# Side-chain swaps in a minibinder against FlbT

The target was the flagellar biosynthesis repressor FlbT from Alphaproteobacteria.

Target sequence: MPLKLSLKPGETFVVNGAVVRNGDRRGVLLLENRARVLREKDILRPNEATTQAGRTYFAIMQMYLLGEVDGPAYAQTAEALAGLLAACDCDEDRDAVLEISADVASSSLYRALSRCRKLMMADARGAE

Starting binder sequence: VEELLREGKQALREGRVPEMSREFARRAAEFYREGDREALALHRVYAFVLEILRQYAERKRAQQ

Computed backbone of the complex, before any changes:
Amino acid sequence: MPLKLSLKPGETFVVNGAVVRNGDRRGVLLLENRARVLREKDILRPNEATTQAGRTYFAIMQMYLLGEVDGPAYAQTAEALAGLLAACDCDEDRDAVLEISADVASSSLYRALSRCRKLMMADARGAE
Amino acid sequence: VEELLREGKQALREGRVPEMSREFARRAAEFYREGDREALALHRVYAFVLEILRQYAERKRAQQ
């Protein structure tokens, strides 16, 4: 089943590492095959990656955008995950970091990003 | 994969770093030759998680 992307005028997204910007009109794209897609709202800017969880998200995002399964971005992601793990205050967060790590190694990078975003939001307050 | 995660999580609670099973490591070469993609994928997850745990332990040691 093709993936349908409904695009706003001027919307930016990434497909398999290519940055694409929609024109002046609303549009629809059908992706006939699997592709790595990142919508504008899911893109983290380098200056927004200010926490350990944010830096980890940025590293995973770079792997996703580049399509790397090993190499510099993969090594940077391992370093970021170890740093995030060391910064965790509770077992629940440490468990989540290991789950993210397994997703990265399995090339389930979009799921890894989703889980990492939850950690970014949870940093403000845990179970209290 | 879930069993690996369970072991890794328990090791963190106990303050230890899990080691790759000798049997699993030996099977890695056979997985390449046999083309067993699922077993190869599991090996890659195990190795990555262990590397992260190794770096975590180094960071904790350096903080002392």

All structures and outcomes here were predicted by a structural model, and none was verified by measurement.

## Lys9 to His

The Lys9 to His form of the binder was predicted to grip the target less tightly than the starting design, which remained the template for further swaps. In binder helix 1, Lys9 had rested against target Asp95 and formed a salt bridge with Glu99. The variant could not be placed reliably, but a shorter, mostly neutral histidine probably suited this acidic patch less well.

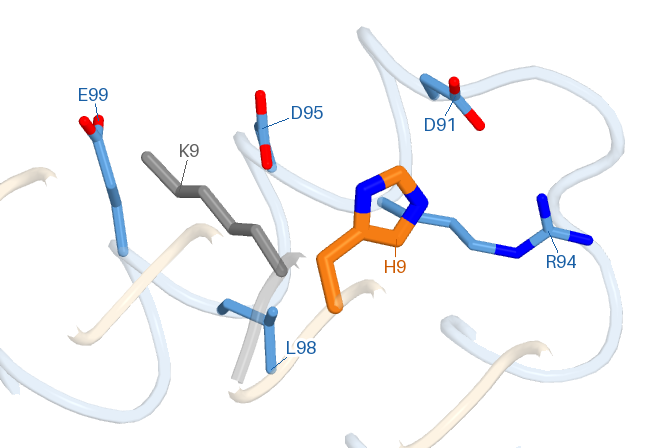
Lys9 to His, with the old side chain in gray, the new one in orange and target residues, including Asp95 and Glu99, in blue. Throughout, dashed lines are the polar contacts of just the one model drawn; the description keeps to bonds found in a majority of the models.

## Val49 to Phe and Ile52 to Arg

Upon swapping Val49 to Phe and Ile52 to Arg, the modelled complex formed far less readily. In binder helix 3, Val49 had grazed target Leu98, Ser101 and Ala102, while Ile52 had nestled against Ala78, Leu81, Ala82 and Ser101. No dependable arrangement emerged. Crowding by the ring or a charge on this largely nonpolar surface could have been responsible.

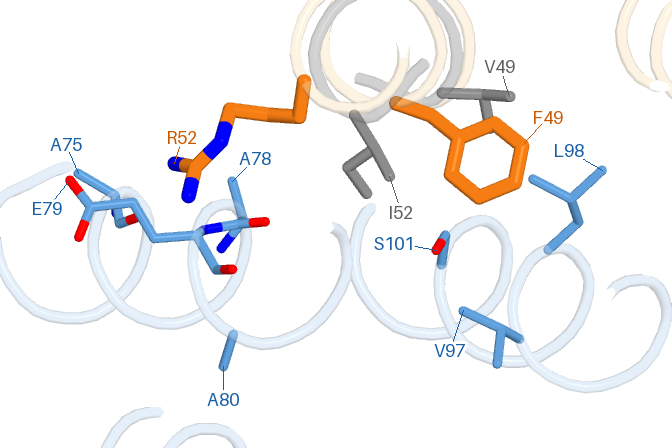
Val49 to Phe and Ile52 to Arg, overlaid on the template's pose near target Ala78, Leu98 and Ser101.

## Lys60 to Gln

Computationally, the binder carrying Lys60 to Gln bound far more favorably than the template, and the swap was carried forward. Late in binder helix 3, Lys60 had leaned on target Ala86, which glutamine only brushed. Removing a positive charge may have helped, but the contacts did not explain so large a gain.

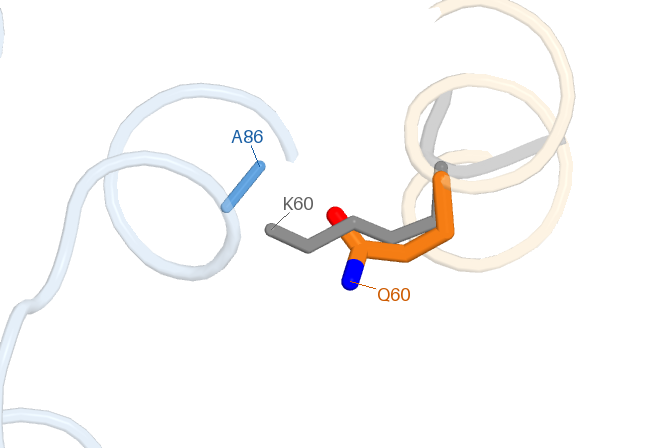
Lys60 to Gln beside target Ala86.

## Leu5 to Asp

Leu5 to Asp was worth a look, because it severely impaired predicted binding. Leu5, in binder helix 1, had lain against target Leu98, Glu99 and Ala102. The variant's placement was uncertain, but aspartate presumably gave up hydrophobic packing and brought a negative charge close to Glu99.

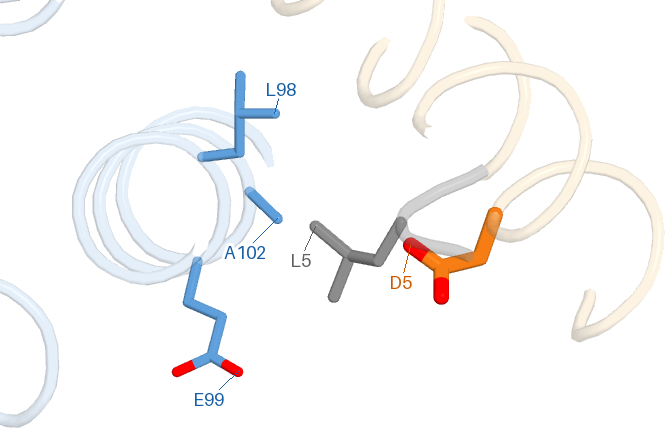
Leu5 to Asp with target Leu98, Glu99 and Ala102.

## Leu53 to Ala

Grafting Leu53 to Ala onto the template greatly loosened its predicted grip. Leu53, in binder helix 3, had only skimmed target Leu85, so direct contact hardly explained why the variant lacked a clear binding position. The leucine may have supported the binder's own fold.

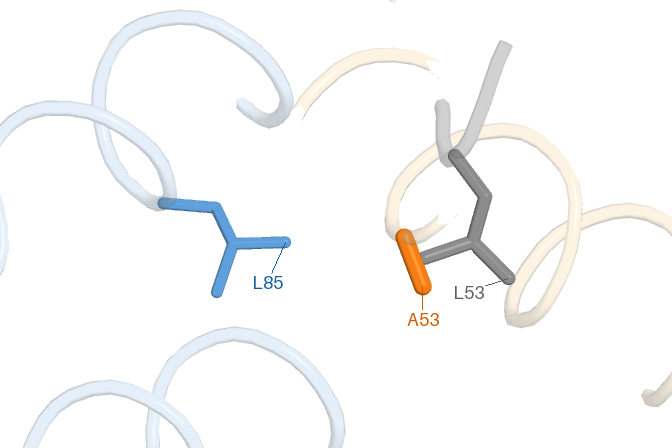
Leu53 to Ala near target Leu85.

## Lys9 to Arg

Predicted affinity following Lys9 to Arg turned out much lower. Binder Lys9 had touched target Asp95 and Leu98 and paired with Glu99, whereas the arginine variant gave no trustworthy geometry. Since arginine kept the charge and histidine had also fared worse, lysine's slender, flexible shape probably mattered too.

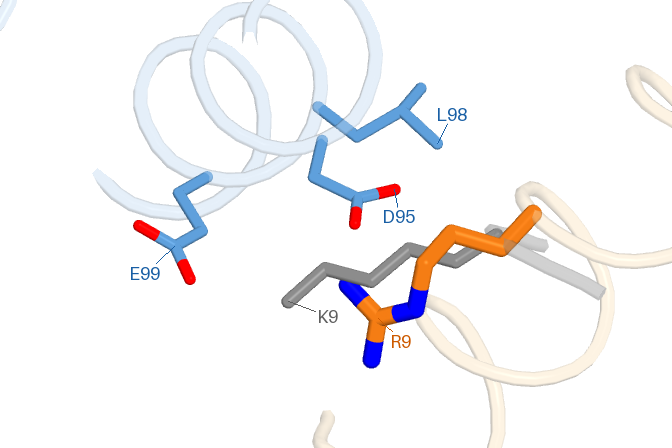
Lys9 to Arg with target Asp95, Leu98 and Glu99.

## Arg59 to Val

The Arg59 to Val form was predicted to grip about as tightly as the template, and it was not adopted. In binder helix 3, Arg59 had met target Gly83 and Ala86, while valine reached only Ala86. A long, charged side chain seemed dispensable opposite these small residues.

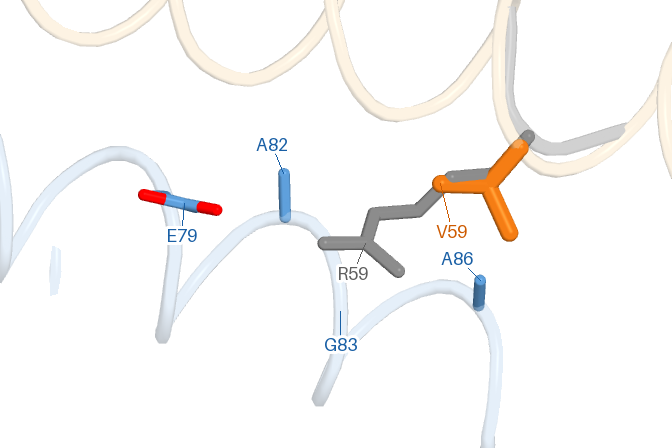
Arg59 to Val with target Glu79, Ala82, Gly83 and Ala86.

## Leu5 to Trp and Val45 to Leu

Upon swapping Leu5 to Trp and Val45 to Leu, the modelled complex formed much less readily. Binder Leu5 had covered target Leu98, Glu99 and Ala102, and Val45, in helix 3, had sat against Ala102 and Ala105. The variant could not be positioned with confidence. Either larger side chain might have overcrowded the space around Ala102.

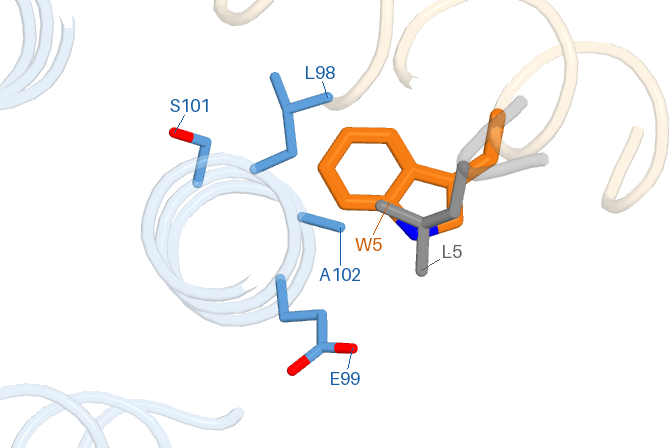
Leu5 to Trp, superimposed on the template's pose beside target Leu98, Glu99 and Ala102.

## Leu5 to Met

Computationally, the binder carrying Leu5 to Met bound less favorably than the template. Methionine retained the contacts with target Leu98 and Glu99 but lost Ala102, and binder Lys9 no longer rested on Leu98. Hydrophobicity alone seemed insufficient, with branched leucine probably fitting this surface better.

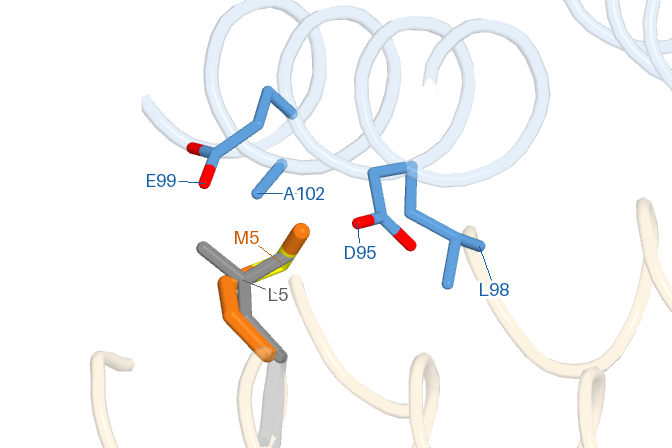
Leu5 to Met with target Asp95, Leu98, Glu99 and Ala102.

## Arg44 to Gly

Arg44 to Gly merited attention because it sharply weakened predicted binding. Arg44, in binder helix 3, had hydrogen-bonded to the backbone of target Ala105. No reliable complex emerged with glycine, which offered no side chain for that bond and may also have destabilized the helix.

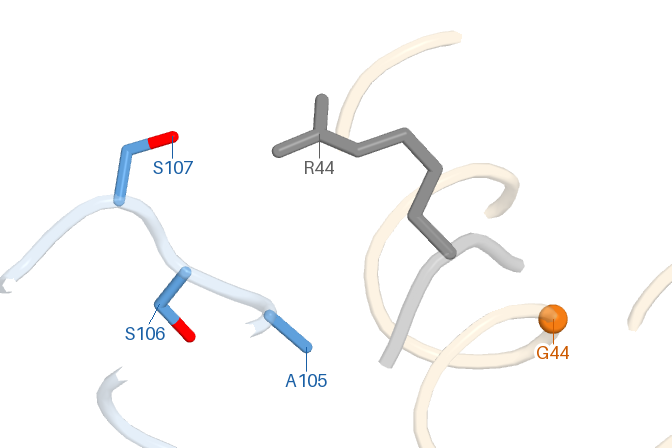
Arg44 to Gly, overlaid on the template's pose near target Ala105, Ser106 and Ser107.

## Arg44 to Tyr and Gln60 to Glu

Grafting Arg44 to Tyr and Gln60 to Glu onto the template greatly loosened its computed grip and left its placement unresolved. Tyrosine may have failed to reproduce arginine's bond to the backbone of target Ala105. Glutamate added a negative charge where glutamine had brushed Ala86, possibly unwelcome near an acidic target surface. The swaps' effects could not be separated.

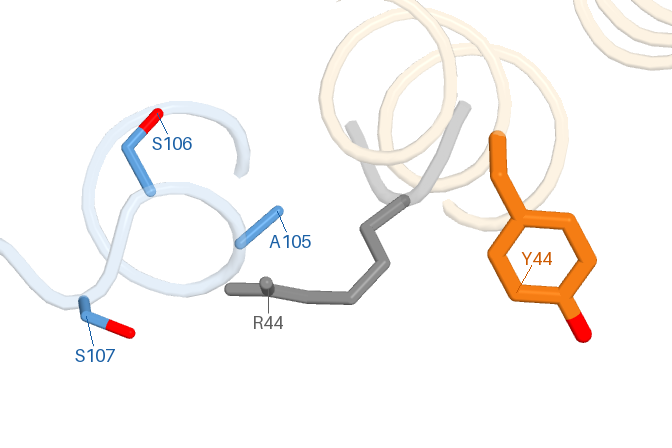
Arg44 to Tyr, superimposed on the template's pose near target Ala105, Ser106 and Ser107.

## Val45 to Tyr and Tyr56 to Met

Modelled affinity following Val45 to Tyr and Tyr56 to Met turned out far lower. Along binder helix 3, Val45 had fitted against target Ala102 and Ala105, and Tyr56 against Leu85 and Ala86. The new contacts were uncertain, leaving excess bulk at position 45 and loss of the broad ring at 56 as plausible causes.

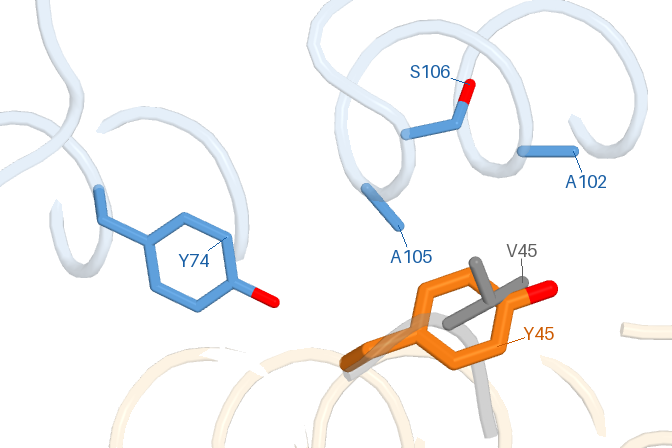
Val45 to Tyr with target Tyr74, Ala102, Ala105 and Ser106.

## Phe48 to Tyr

The Phe48 to Tyr form was predicted to grip the target more tightly, and it became the template. In binder helix 3, Phe48 had contacted target Tyr74, Ala78, Leu81, Ser101, Val104 and Ala105. Tyrosine gave up Leu81 and Ser101, kept the rest and added hydrogen bonds to the backbone of Tyr74 and Ala78. Anchoring by its hydroxyl probably outweighed the lost packing.

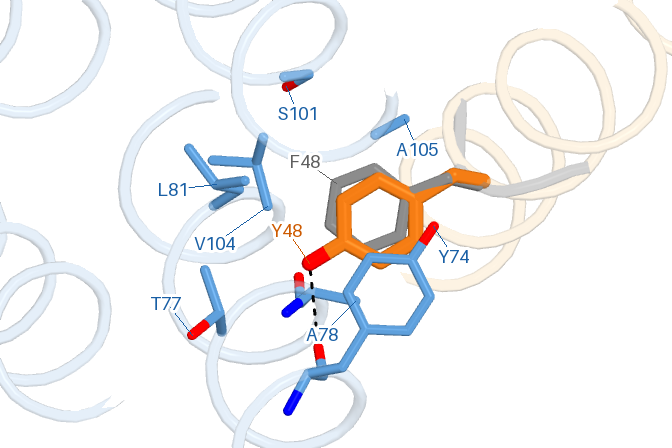
Phe48 to Tyr among target Tyr74, Ala78, Leu81, Val104 and Ala105.

## Leu12 to Val and Arg13 to Lys

Upon swapping Leu12 to Val and Arg13 to Lys, the predicted complex formed far less readily. In binder helix 1, Leu12 had pressed against target Leu85 and Leu98, whereas the shorter valine only grazed Arg94 and Leu98. Lys13 still touched target Asp91 but lacked arginine's salt bridges to Asp91 and Asp95. Either loss could have mattered, and a new contact between binder Gln55 and target Ala82 did not compensate.

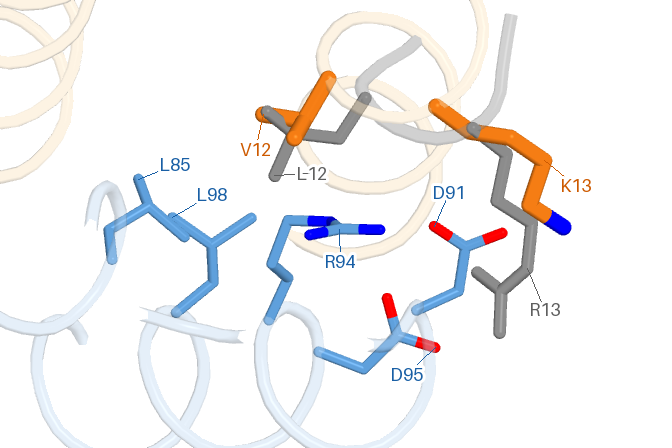
Leu12 to Val and Arg13 to Lys with target Leu85, Asp91, Asp95 and Leu98.

## Leu53 to Met and Gln55 to Tyr

Computationally, the binder carrying Leu53 to Met and Gln55 to Tyr bound far less favorably than the template. In binder helix 3, Leu53 had lightly touched target Leu85, and Gln55 had skimmed Ala78, Glu79 and Ala82. The variant had no convincing placement, and those faint contacts left the drop unexplained.

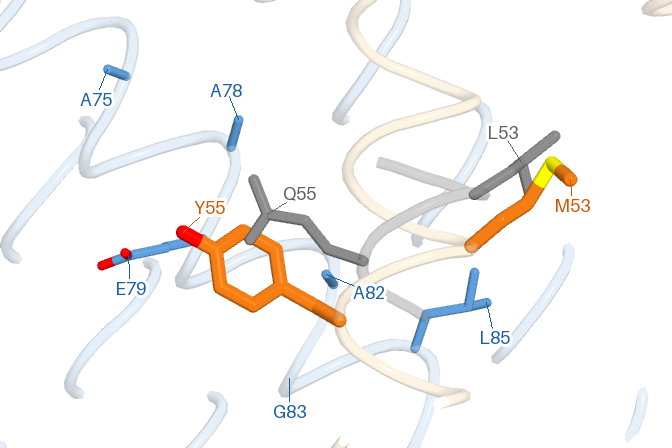
Leu53 to Met and Gln55 to Tyr, overlaid on the template's pose near target Glu79, Ala82 and Leu85.

## Leu50 to Ala and Arg59 to Ile

Leu50 to Ala with Arg59 to Ile deserved a look, because the pair improved predicted binding, and both were kept. In binder helix 3, position 50 made no consistent target contact before or after. Ile59 lay against target Ala82 and Ala86, where arginine had met Gly83 and Ala86. Elsewhere, binder Leu12 and Arg44 gained packing against target Arg94 and Ala105, respectively, while Leu5 lost Ala102 and Lys9 lost Leu98. Nonpolar isoleucine plausibly suited the alanines, but neither swap was tested alone.

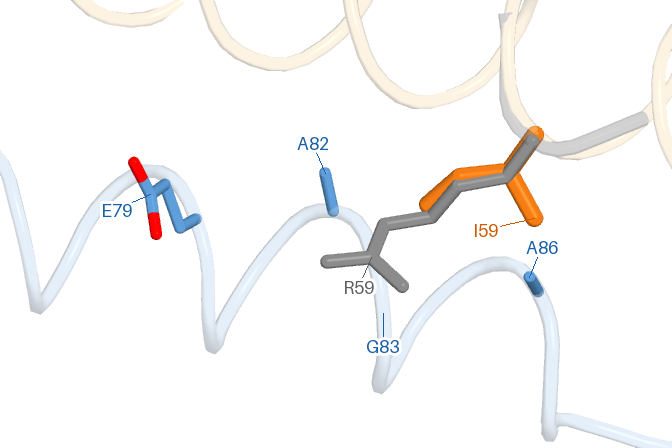
Arg59 to Ile with target Glu79, Ala82, Gly83 and Ala86.

## The resulting design

The best design combined Phe48 to Tyr, Leu50 to Ala, Arg59 to Ile and Lys60 to Gln. It was predicted to bind far better than the start, with a confidently modelled interface.

Final binder sequence: VEELLREGKQALREGRVPEMSREFARRAAEFYREGDREALALHRVYAYVAEILRQYAEIQRAQQ

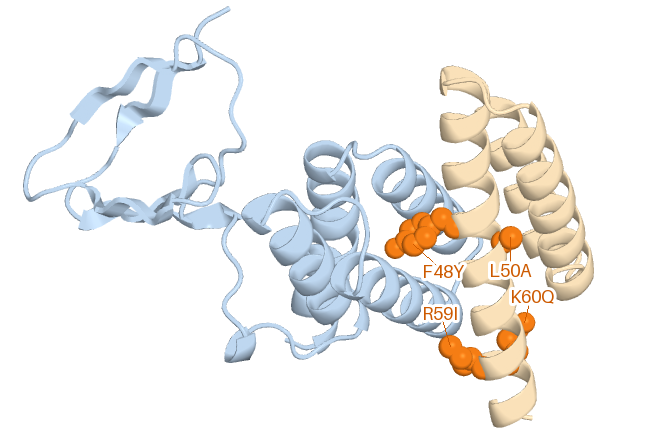
The final complex, with the target in pale blue, the binder in pale orange and side chains that differ from the start as orange spheres.

## What FlbT wanted from a binder

On binder helix 1, the predictions favored leucines at positions 5 and 12 around target Leu98, with Lys9 pairing with Glu99 and Arg13 with Asp91 and Asp95.

On binder helix 3, they favored nonpolar packing against the target's alanine-rich surface: compact Val45, branched Ile52 and the ring of Tyr56. Arg44 and Tyr48 supplied hydrogen bonds to the target backbone. Position 59 accepted a branched hydrophobic residue, and neutral glutamine was preferred to lysine at 60.

The predictions argued against aspartate or methionine at binder position 5, histidine or arginine at 9, and trimming Arg44 or Leu53. Less certainly, since the swaps came in pairs, they disfavored extra bulk at 5, 45, 49 or 55, a charge at 52, and shorter side chains at 12 and 13.